The target was the single-stranded DNA-binding protein from Xanthomonadaceae.

Target sequence: MSRGHQRVIVTGHLGADPEVKAPQAGGLIADFRVAVTEVFKNRAGEREEHTEWLRIKAFNRCAEIAQQYLRKGSLVTIEGKLRTERWQASDGSDRYSAWIYCDPRGLTLHGGREHARTGVEHQGRSSAPPGRAPAQPQPGDVDDDIPF

Starting sequence of the minibinder: SPYLIARLMAEIRAILEEPDEEEAEERAFVRLNEYRPRFASEDEHDQAEILMMSAEDEVFDAKAARRNQ

Folding the sequences together gives this model.
């Protein structure tokens, strides 16, 4: 039996502009969520949609690109690894935070040259992305996004 | 502790020199997580992750350079 292996490749749309952190020692982290929607036929033969919300953590060059070019609604492909962090809440219960850590070359932008304007134009988008409109789980809403 | 990040990074860089790159990256992440309860702040945790990913990126660059030789 071969050893386990995992690699995540996802394509979807950002639910909000990336959140960016620059720790004191330097470097950059971009944190964003990607909505991946797939359409299939259910047992009754009807079209059904399923949307998965995935947390992405990008570092350094990928974080700079995300900060500069990605915005709410941007289409992106991320290749990387799923990382599950286990931590203990103050009540002693185990909690889990799952992230896709974007590989250094795992960020692919779509839409061509129009994405180059994203970092300088933060107005002009008044509507919420579809993935956040109906009382859906929000990023940071449950225990899967608190690493401490 | 200012020494905590330095110790972790010394261990991570040694791990990343292992020949199986996928296994080394997994071990490096596991080792960072073992240090996590000892970080004094979220800033220290962020620093450690940035440094780990930079080290992994250096491995990618080194491989690309060897293929160009």
């Amino acid at each position: 039996m071969s050893r386990g292996h995992q690699r995540v490749i996802v394509t979807g749309h950002l639910g909000a502009d990336p959140e960016v952190k620059a720790p004191q020692a330097g470097g950059l982290i971009a944190d964003f969520r990607v909505a991946v929607t797939e359409v299939f036929k259910n047992r009754a033969g009807e079209r059904e949609e399923h949307t998965e919300w995935l947390r992405i953590k990008a570092f350094n060059r990928c974080a700079e690109i995300a900060q500069q070019y990605l915005r709410k609604g941007s289409l992106v492909t991320i290749e990387g690894k799923l990382r599950t962090e286990r931590w203990q809440a103050s009540d002693g219960s185990d909690r889990y935070s799952a992230w896709i850590y974007c590989d250094p070359r795992g960020l692919t932008l779509h839409g061509g040259r129009e994405h180059a304007r994203t970092g300088v134009e933060h107005q002009g988008r008044s509507s919420a992305p579809p993935g956040r409109a109906p009382a859906q789980p929000q990023p940071g809403d449950v225990d899967d996004d608190i690493p401490f | 502790s200012p020494y905590l990040i330095a110790r972790l990074m010394a261990e991570i860089r040694a791990i990343l020199e292992e020949p199986d790159e996928e296994e080394a990256e997994e071990r490096a992440f596991v080792r960072l997580n073992e240090y996590r309860p000892r970080f004094a702040s979220e800033d220290e945790h962020d620093q450690a992750e940035i440094l780990m990913m930079s080290a992994e990126d250096e491995v990618f660059d080194a491989k690309a350079a060897r293929r160009n030789q």

Nothing was tested in the laboratory, so all structures and effects on binding are computed predictions.

## Trial 1: E22L and I50T

The substitutions E22L and I50T left predicted binding essentially unchanged, and the parent sequence was retained. In the binder's second helix, Glu22 had packed against target His5 and formed a hydrogen bond with it; leucine preserved only the packing. In the third helix, Ile50 had rested on target Pro23, Gly27, Leu28 and Ile29. The smaller threonine lost Leu28 but added a backbone hydrogen bond to target Asn60, so gains and losses may have offset each other.

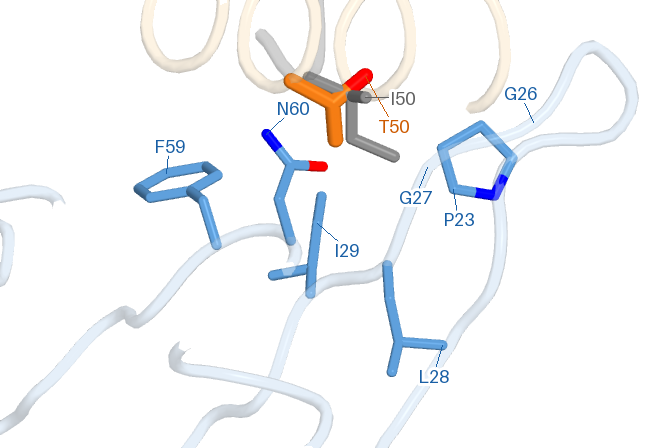
I50T is shown near target Pro23, Gly27, Ile29 and Asn60, with the old side chain in gray, the new one in orange and target residues in blue. Each close-up shows one of several predicted models, with close polar atoms joined by dashes; the text follows the consensus of the predictions, so the two can differ.

## Trial 2: E22W and M53Q

The variant carrying E22W and M53Q was a poorer predicted binder and was discarded. Trp22 spread over target His5, Gln6 and Lys81, exchanging the hydrogen bond to His5 for one to the backbone of Gly4. In the binder's third helix, Gln53 lay against target Phe59, as methionine had. A polar amide may have suited that aromatic ring less well, or the bulky tryptophan may have fitted its polar surroundings badly; the pair did not distinguish these explanations.

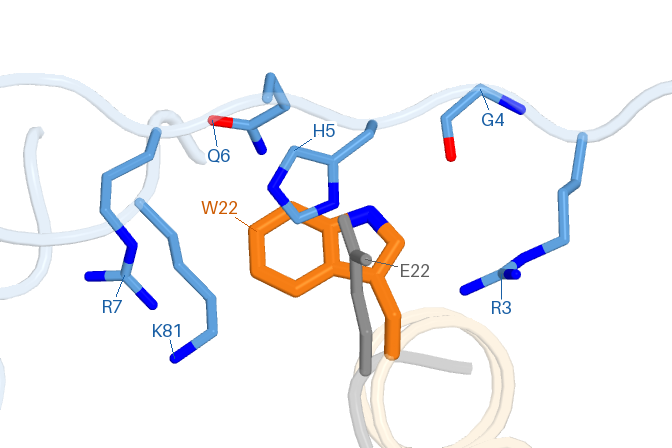
E22W is shown with target Gly4, His5, Gln6 and Lys81.

## Trial 3: E49L and S54G

Together, E49L and S54G were computed to be neutral and were not kept. Binder Glu49, in the third helix, had occupied a mixed environment: it formed a salt bridge with target Lys57, hydrogen-bonded to Tyr101 and packed on Phe59 and Tyr101, but sat near the like charge of Glu85. Leucine kept the aromatic packing while removing both attraction and repulsion, plausibly an even exchange. Gly54 lacked the serine's hydrogen bond to target Asn60. Elsewhere, binder Arg36 lost its salt bridge to target Glu85, while binder Glu26 gained one to target Lys81.

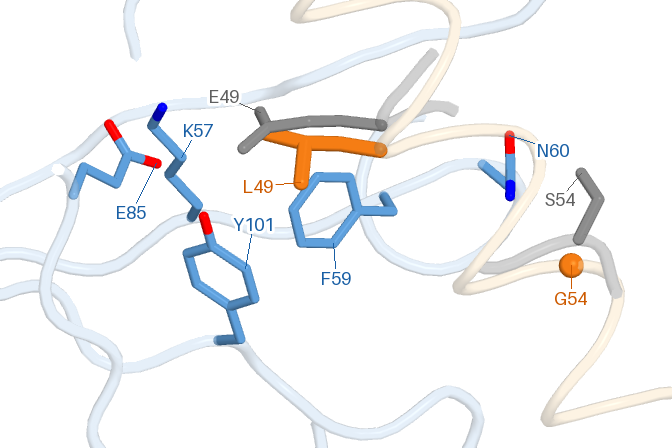
E49L and S54G are shown with target Lys57, Phe59, Asn60, Glu85 and Tyr101.

## Trial 4: E23R and R36I

Combining E23R with R36I produced no appreciable predicted change, so the parent sequence stood. Both substitutions removed salt bridges from the binder's second helix. Glu23 had paired with target Arg3, whereas arginine found no lasting partner. Arg36 had paired with target Glu85, whereas isoleucine only grazed Arg86. These ion pairs apparently contributed little in this background, as can happen when water competes for exposed charges.

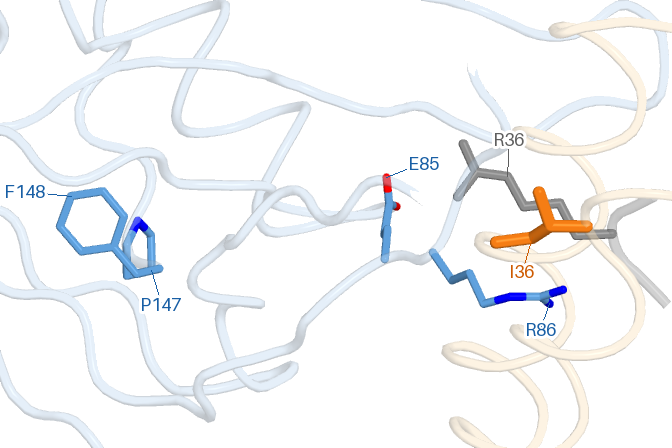
R36I is shown with target Glu85 and Arg86.

## Trial 5: D43I and E49L

Predicted binding was about the same with D43I and E49L, and neither was carried forward. In the binder's third helix, Asp43 had packed on target Pro23 and hydrogen-bonded to the backbone of Gln24; isoleucine made no persistent contact with this loop. Leu49 again retained target Phe59 and Tyr101, and binder Arg36 again lost its salt bridge to target Glu85. New contacts, including a hydrogen bond from binder Asn33 to the backbone of target Thr84, may have compensated.

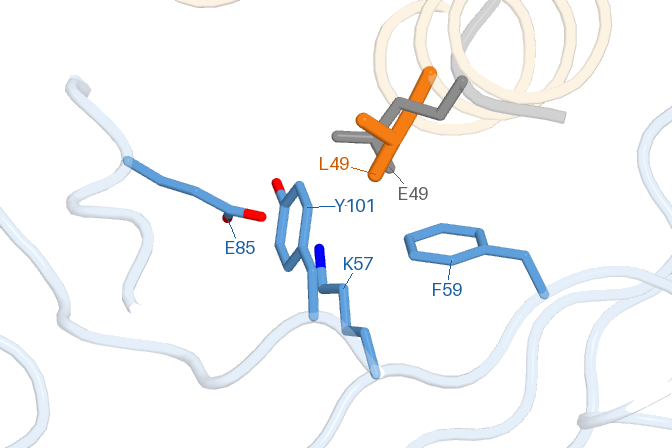
E49L is shown with target Lys57, Phe59, Glu85 and Tyr101.

## Trial 6: E49Q

The single substitution E49Q brought neither a predicted gain nor a loss, and the parent sequence remained. Gln49 hydrogen-bonded to target Lys57, Glu85 and Tyr101 and still packed on Phe59. An amide both donates and accepts hydrogen bonds, so it could engage either charged neighbor. Relief of the repulsion from Glu85 probably balanced the loss of the salt bridge to Lys57.

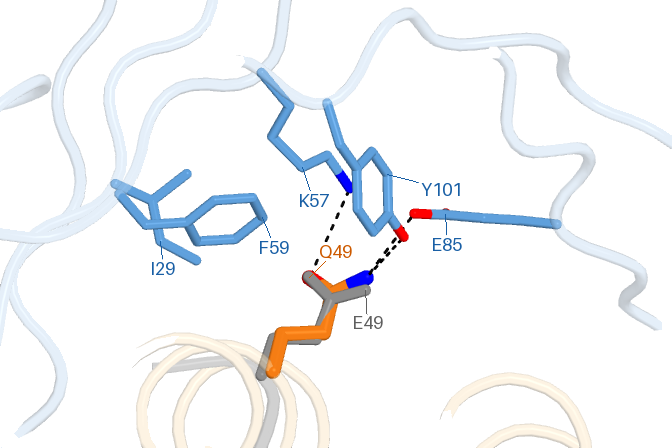
E49Q is shown with target Lys57, Phe59, Glu85 and Tyr101.

## Trial 7: I50V

I50V was predicted to improve binding, and this variant became the parent sequence. Valine, a methylene group smaller than isoleucine, kept the packing on target Pro23, Gly27 and Ile29 but no longer reached Leu28. Binder Phe60 also came to rest on target Arg105, although that had happened without benefit in trials 1 and 3. A smaller side chain may have let the helix settle more comfortably. The similarly sized threonine had given no gain alongside E22L, which suggested, without proving, that the site also preferred a nonpolar residue.

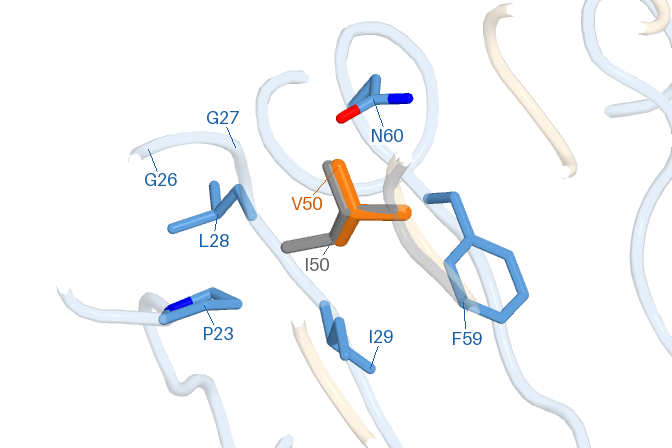
I50V is shown with target Pro23, Gly27, Leu28 and Ile29.

## Trial 8: F29V

F29V was predicted to destabilize the complex and was rejected. From the binder's second helix, Phe29 had packed on target Arg83 and Tyr101, whereas valine reached only Arg83. A broad aromatic ring can lie against both an arginine side chain and a tyrosine, and the short, branched valine probably left part of this surface uncovered.

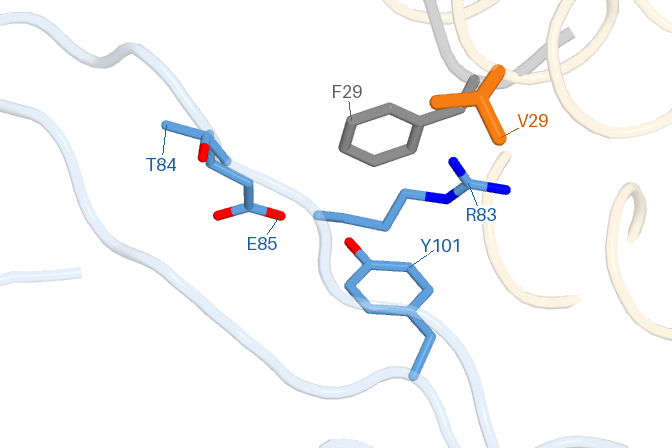
F29V is shown with target Arg83, Thr84, Glu85 and Tyr101.

## Trial 9: R27L and F60D

The pair R27L and F60D made little difference to predicted binding and was set aside. Position 27, in the binder's second helix, had no stable contact with the target as either arginine or leucine. In the third helix, Phe60 had packed on target Arg105; aspartate only brushed it and formed no salt bridge despite its complementary charge. The phenylalanine's contact therefore appeared dispensable.

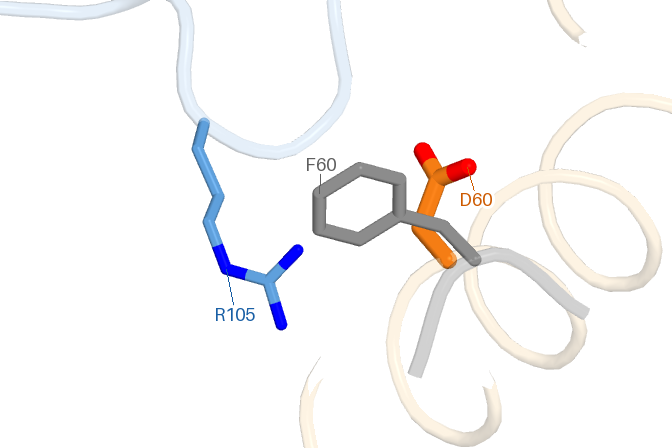
F60D is shown with target Arg105.

## Trial 10: Q47L and E49L

Introducing Q47L with E49L resulted in a predicted loss, and the parent sequence was kept. In the binder's third helix, Gln47 had touched target Ala25, and leucine extended this contact to Pro23. Leu49 kept its aromatic packing but gave up the polar bonds to target Lys57 and Tyr101, while binder Arg36 lost its salt bridge to target Glu85. Similar changes around position 49 had been tolerated in trials 3 and 5. This cast suspicion on Leu47 or on the combination with Val50, but the contacts did not settle the cause.

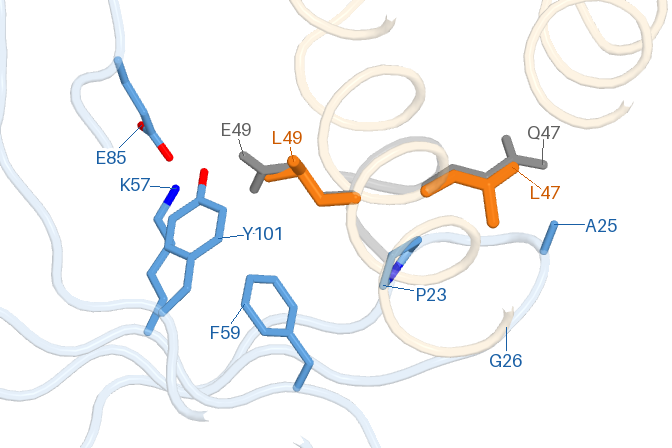
Q47L and E49L are shown with target Pro23, Ala25, Lys57, Phe59 and Tyr101.

## Trial 11: D46M and D57Q

D46M and D57Q together gave a better predicted binder, and both entered the parent sequence. Each removed a negative charge from the binder's third helix. Asp46 had formed a salt bridge with target Lys21 while packing on Lys21, Pro23 and Ile29. Methionine kept all of this packing, and its flexible, nonpolar side chain probably suited the proline, the isoleucine and the lysine's hydrocarbon stem better than a carboxylate did. Gln57 stayed on target Pro104 but lost the aspartate's salt bridge to Arg105.

Nearby, binder Arg36 took over from Glu49 as the hydrogen-bonding partner of target Tyr101, and binder Asn33 bonded to the backbone of target Thr84. Neither substitution was tested alone, so the predicted gain belonged to the pair.

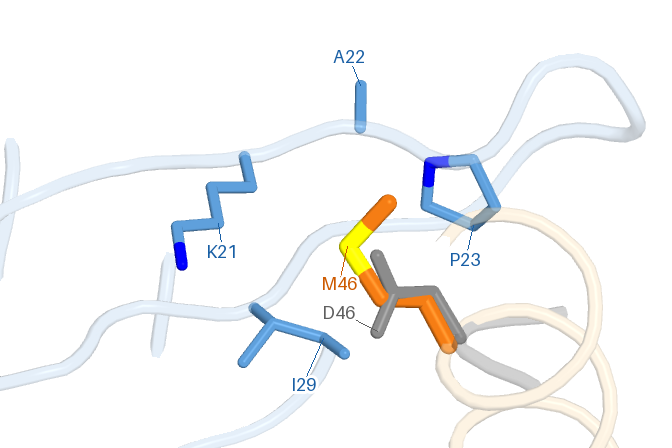
D46M is shown with target Lys21, Pro23 and Ile29.

## Trial 12: F29I and F60Q

The combination of F29I and F60Q was computed to be unfavorable and was dropped. Binder Phe29 had covered target Arg83, Thr84 and Tyr101, but isoleucine retained only Arg83. Binder position 60 was marginal before and after, with phenylalanine skimming target Arg105 and glutamine skimming Pro104. Given the result with valine in trial 8, loss of the ring at position 29 was the likelier cause.

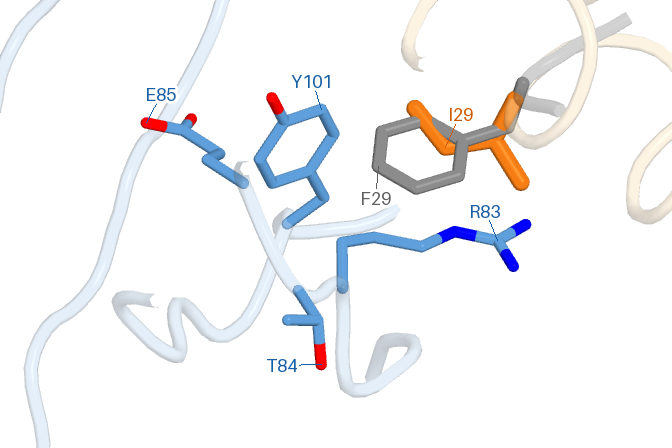
F29I is shown with target Arg83, Thr84 and Tyr101.

## Trial 13: D20S

D20S had no clear effect on predicted binding and was not adopted. Asp20, in a binder loop, had formed a salt bridge with target Arg3, and serine made no lasting contact in its place. As in trial 4, pairing with this arginine near the target's amino terminus seemed to be worth little.

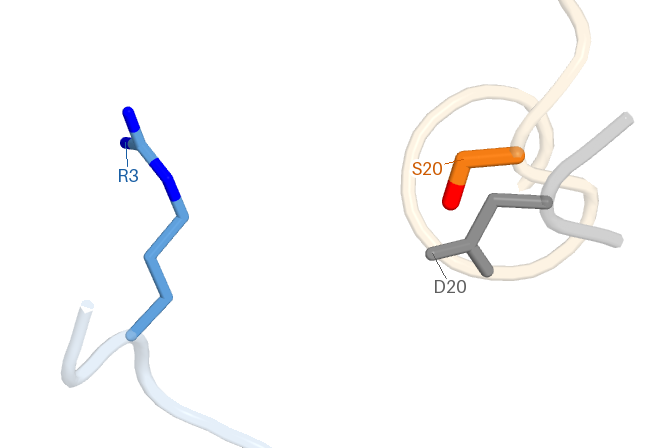
D20S is shown with target Arg3.

## Trial 14: R36G and M53L

R36G with M53L was predicted to impair binding severely, so the parent sequence was retained. Binder Arg36 had packed on target Glu85 and Arg86, with a salt bridge to Glu85 and a hydrogen bond to Tyr101. Glycine made only glancing contact with target Arg86 and Trp87, while Leu53 preserved the packing on target Phe59. Arg36 had been replaceable by isoleucine in trial 4, but it had since become more engaged, and glycine also tends to weaken a helix. Either factor could have contributed, although a cost from Leu53 was not excluded.

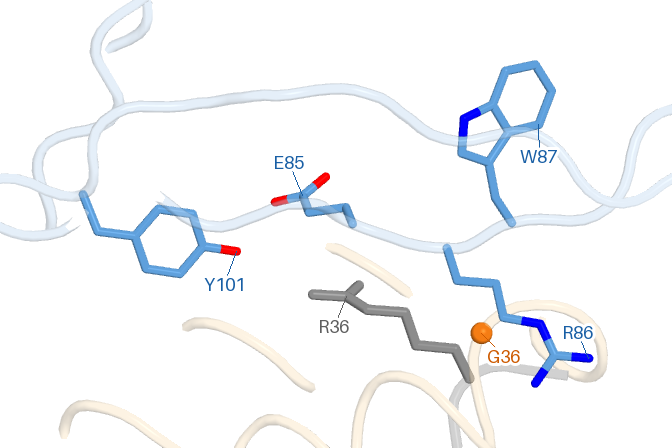
R36G is shown with target Glu85, Arg86, Trp87 and Tyr101.

## Trial 15: R36Y and E49K

The substitutions R36Y and E49K yielded a poorer predicted binder and were not carried forward. Tyr36 packed on target Arg86 and Trp87 and hydrogen-bonded to the backbone of Gln88, but abandoned the arginine's bonds to Glu85 and Tyr101. Lys49 stayed on target Phe59 and reversed the glutamate's electrostatics, pairing with Glu85 while approaching the like charge of Lys57. The new contacts apparently did not make up for the old ones, though the substitutions could not be judged separately.

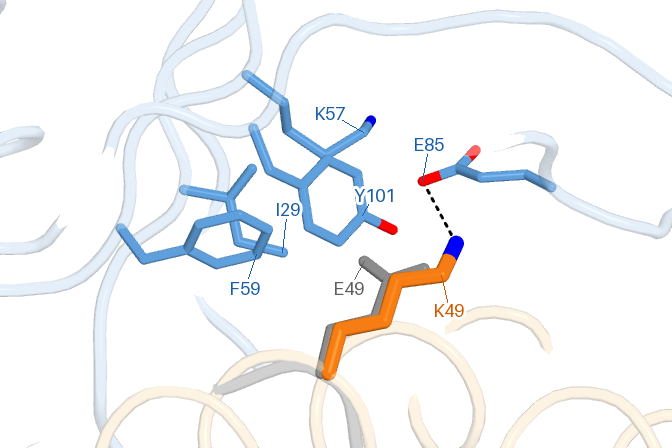
E49K is shown with target Lys57, Phe59 and Glu85.

## Trial 16: E26D and R31L

E26D and R31L were jointly predicted to stabilize the complex, and the variant became the parent sequence. Both lay in the binder's second helix. Glu26 had formed a salt bridge with target Arg83, and the shorter aspartate engaged Lys81 as well. Binder Glu22 also paired with Lys81, while binder Glu25 released it. Position 31 had no sustained target contact before or after. A better arrangement of charges was a plausible explanation, but an indirect effect of Leu31 on the binder's fold remained possible.

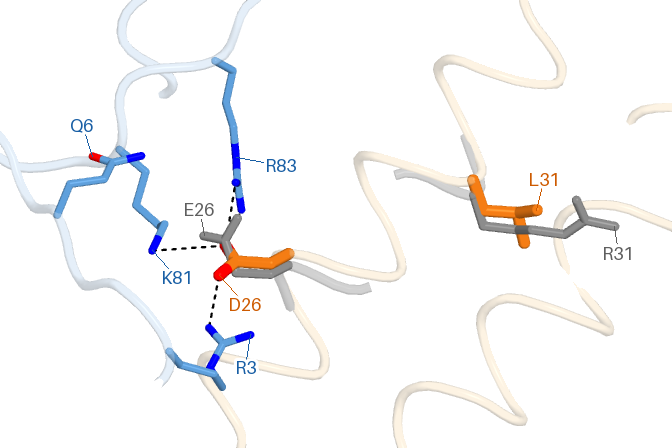
E26D, introduced together with R31L, is shown with target Lys81 and Arg83.

## Trial 17: E42G and E49K

E42G combined with E49K caused a large predicted loss and was rejected. The variant could not be placed reliably on the target, so its contacts were unknown. In the parent sequence, Glu42 of the third helix had paired with target Lys21 and packed on Phe148, while Glu49 had paired with target Lys57. Removing both acids, bringing a positive charge toward Lys57 and putting glycine in the helix may together have disrupted this face of the binder.

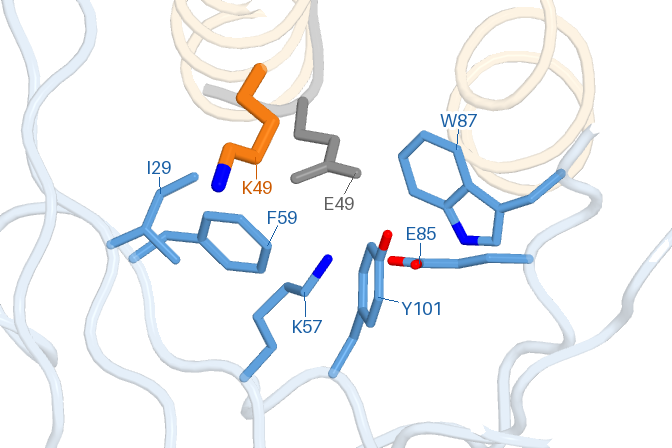
E49K is shown near target Lys57, Phe59 and Glu85, with the variant superimposed on the pose of the parent sequence.

## The resulting design

The best design came from trial 16 and carried E26D, R31L, D46M, I50V and D57Q. It was a far better predicted binder than the starting sequence, and its interface was modelled with confidence.

Final sequence: SPYLIARLMAEIRAILEEPDEEEAEDRAFVLLNEYRPRFASEDEHMQAEVLMMSAEQEVFDAKAARRNQ

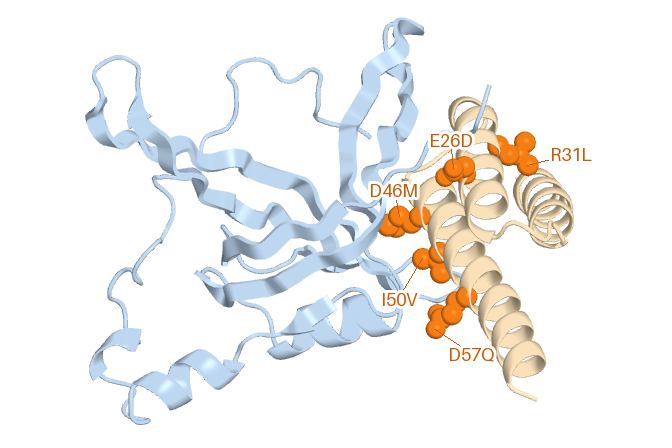
The whole final complex is shown with the target in pale blue, the binder in pale orange and the side chains that differ from the start as orange spheres.

The predictions favored a binder that covered the target's nonpolar patches with side chains of suitable size. The clearest preferences, each supported by a single substitution, were for an aromatic ring at binder position 29, against target Arg83 and Tyr101, and a small valine at position 50, against target Pro23 and Ile29. Paired substitutions supported methionine at position 46 on the latter patch and neutral glutamine at position 57 on target Pro104. Methionine at position 53, on target Phe59, was never improved upon.

Around this packing, the favored design placed Asp26 between target Lys81 and Arg83, Glu42 beside target Lys21, and Arg36 within reach of target Glu85 and Tyr101. Binder position 49, flanked by opposite charges, accepted glutamate or glutamine and, in some combinations, leucine. Salt bridges to target Arg3 and packing by binder position 60 appeared to matter little. The predictions argued against aliphatic replacements for Phe29 and, with less certainty because they came in pairs, against lysine at position 49 and glycine at helical positions 36 and 42.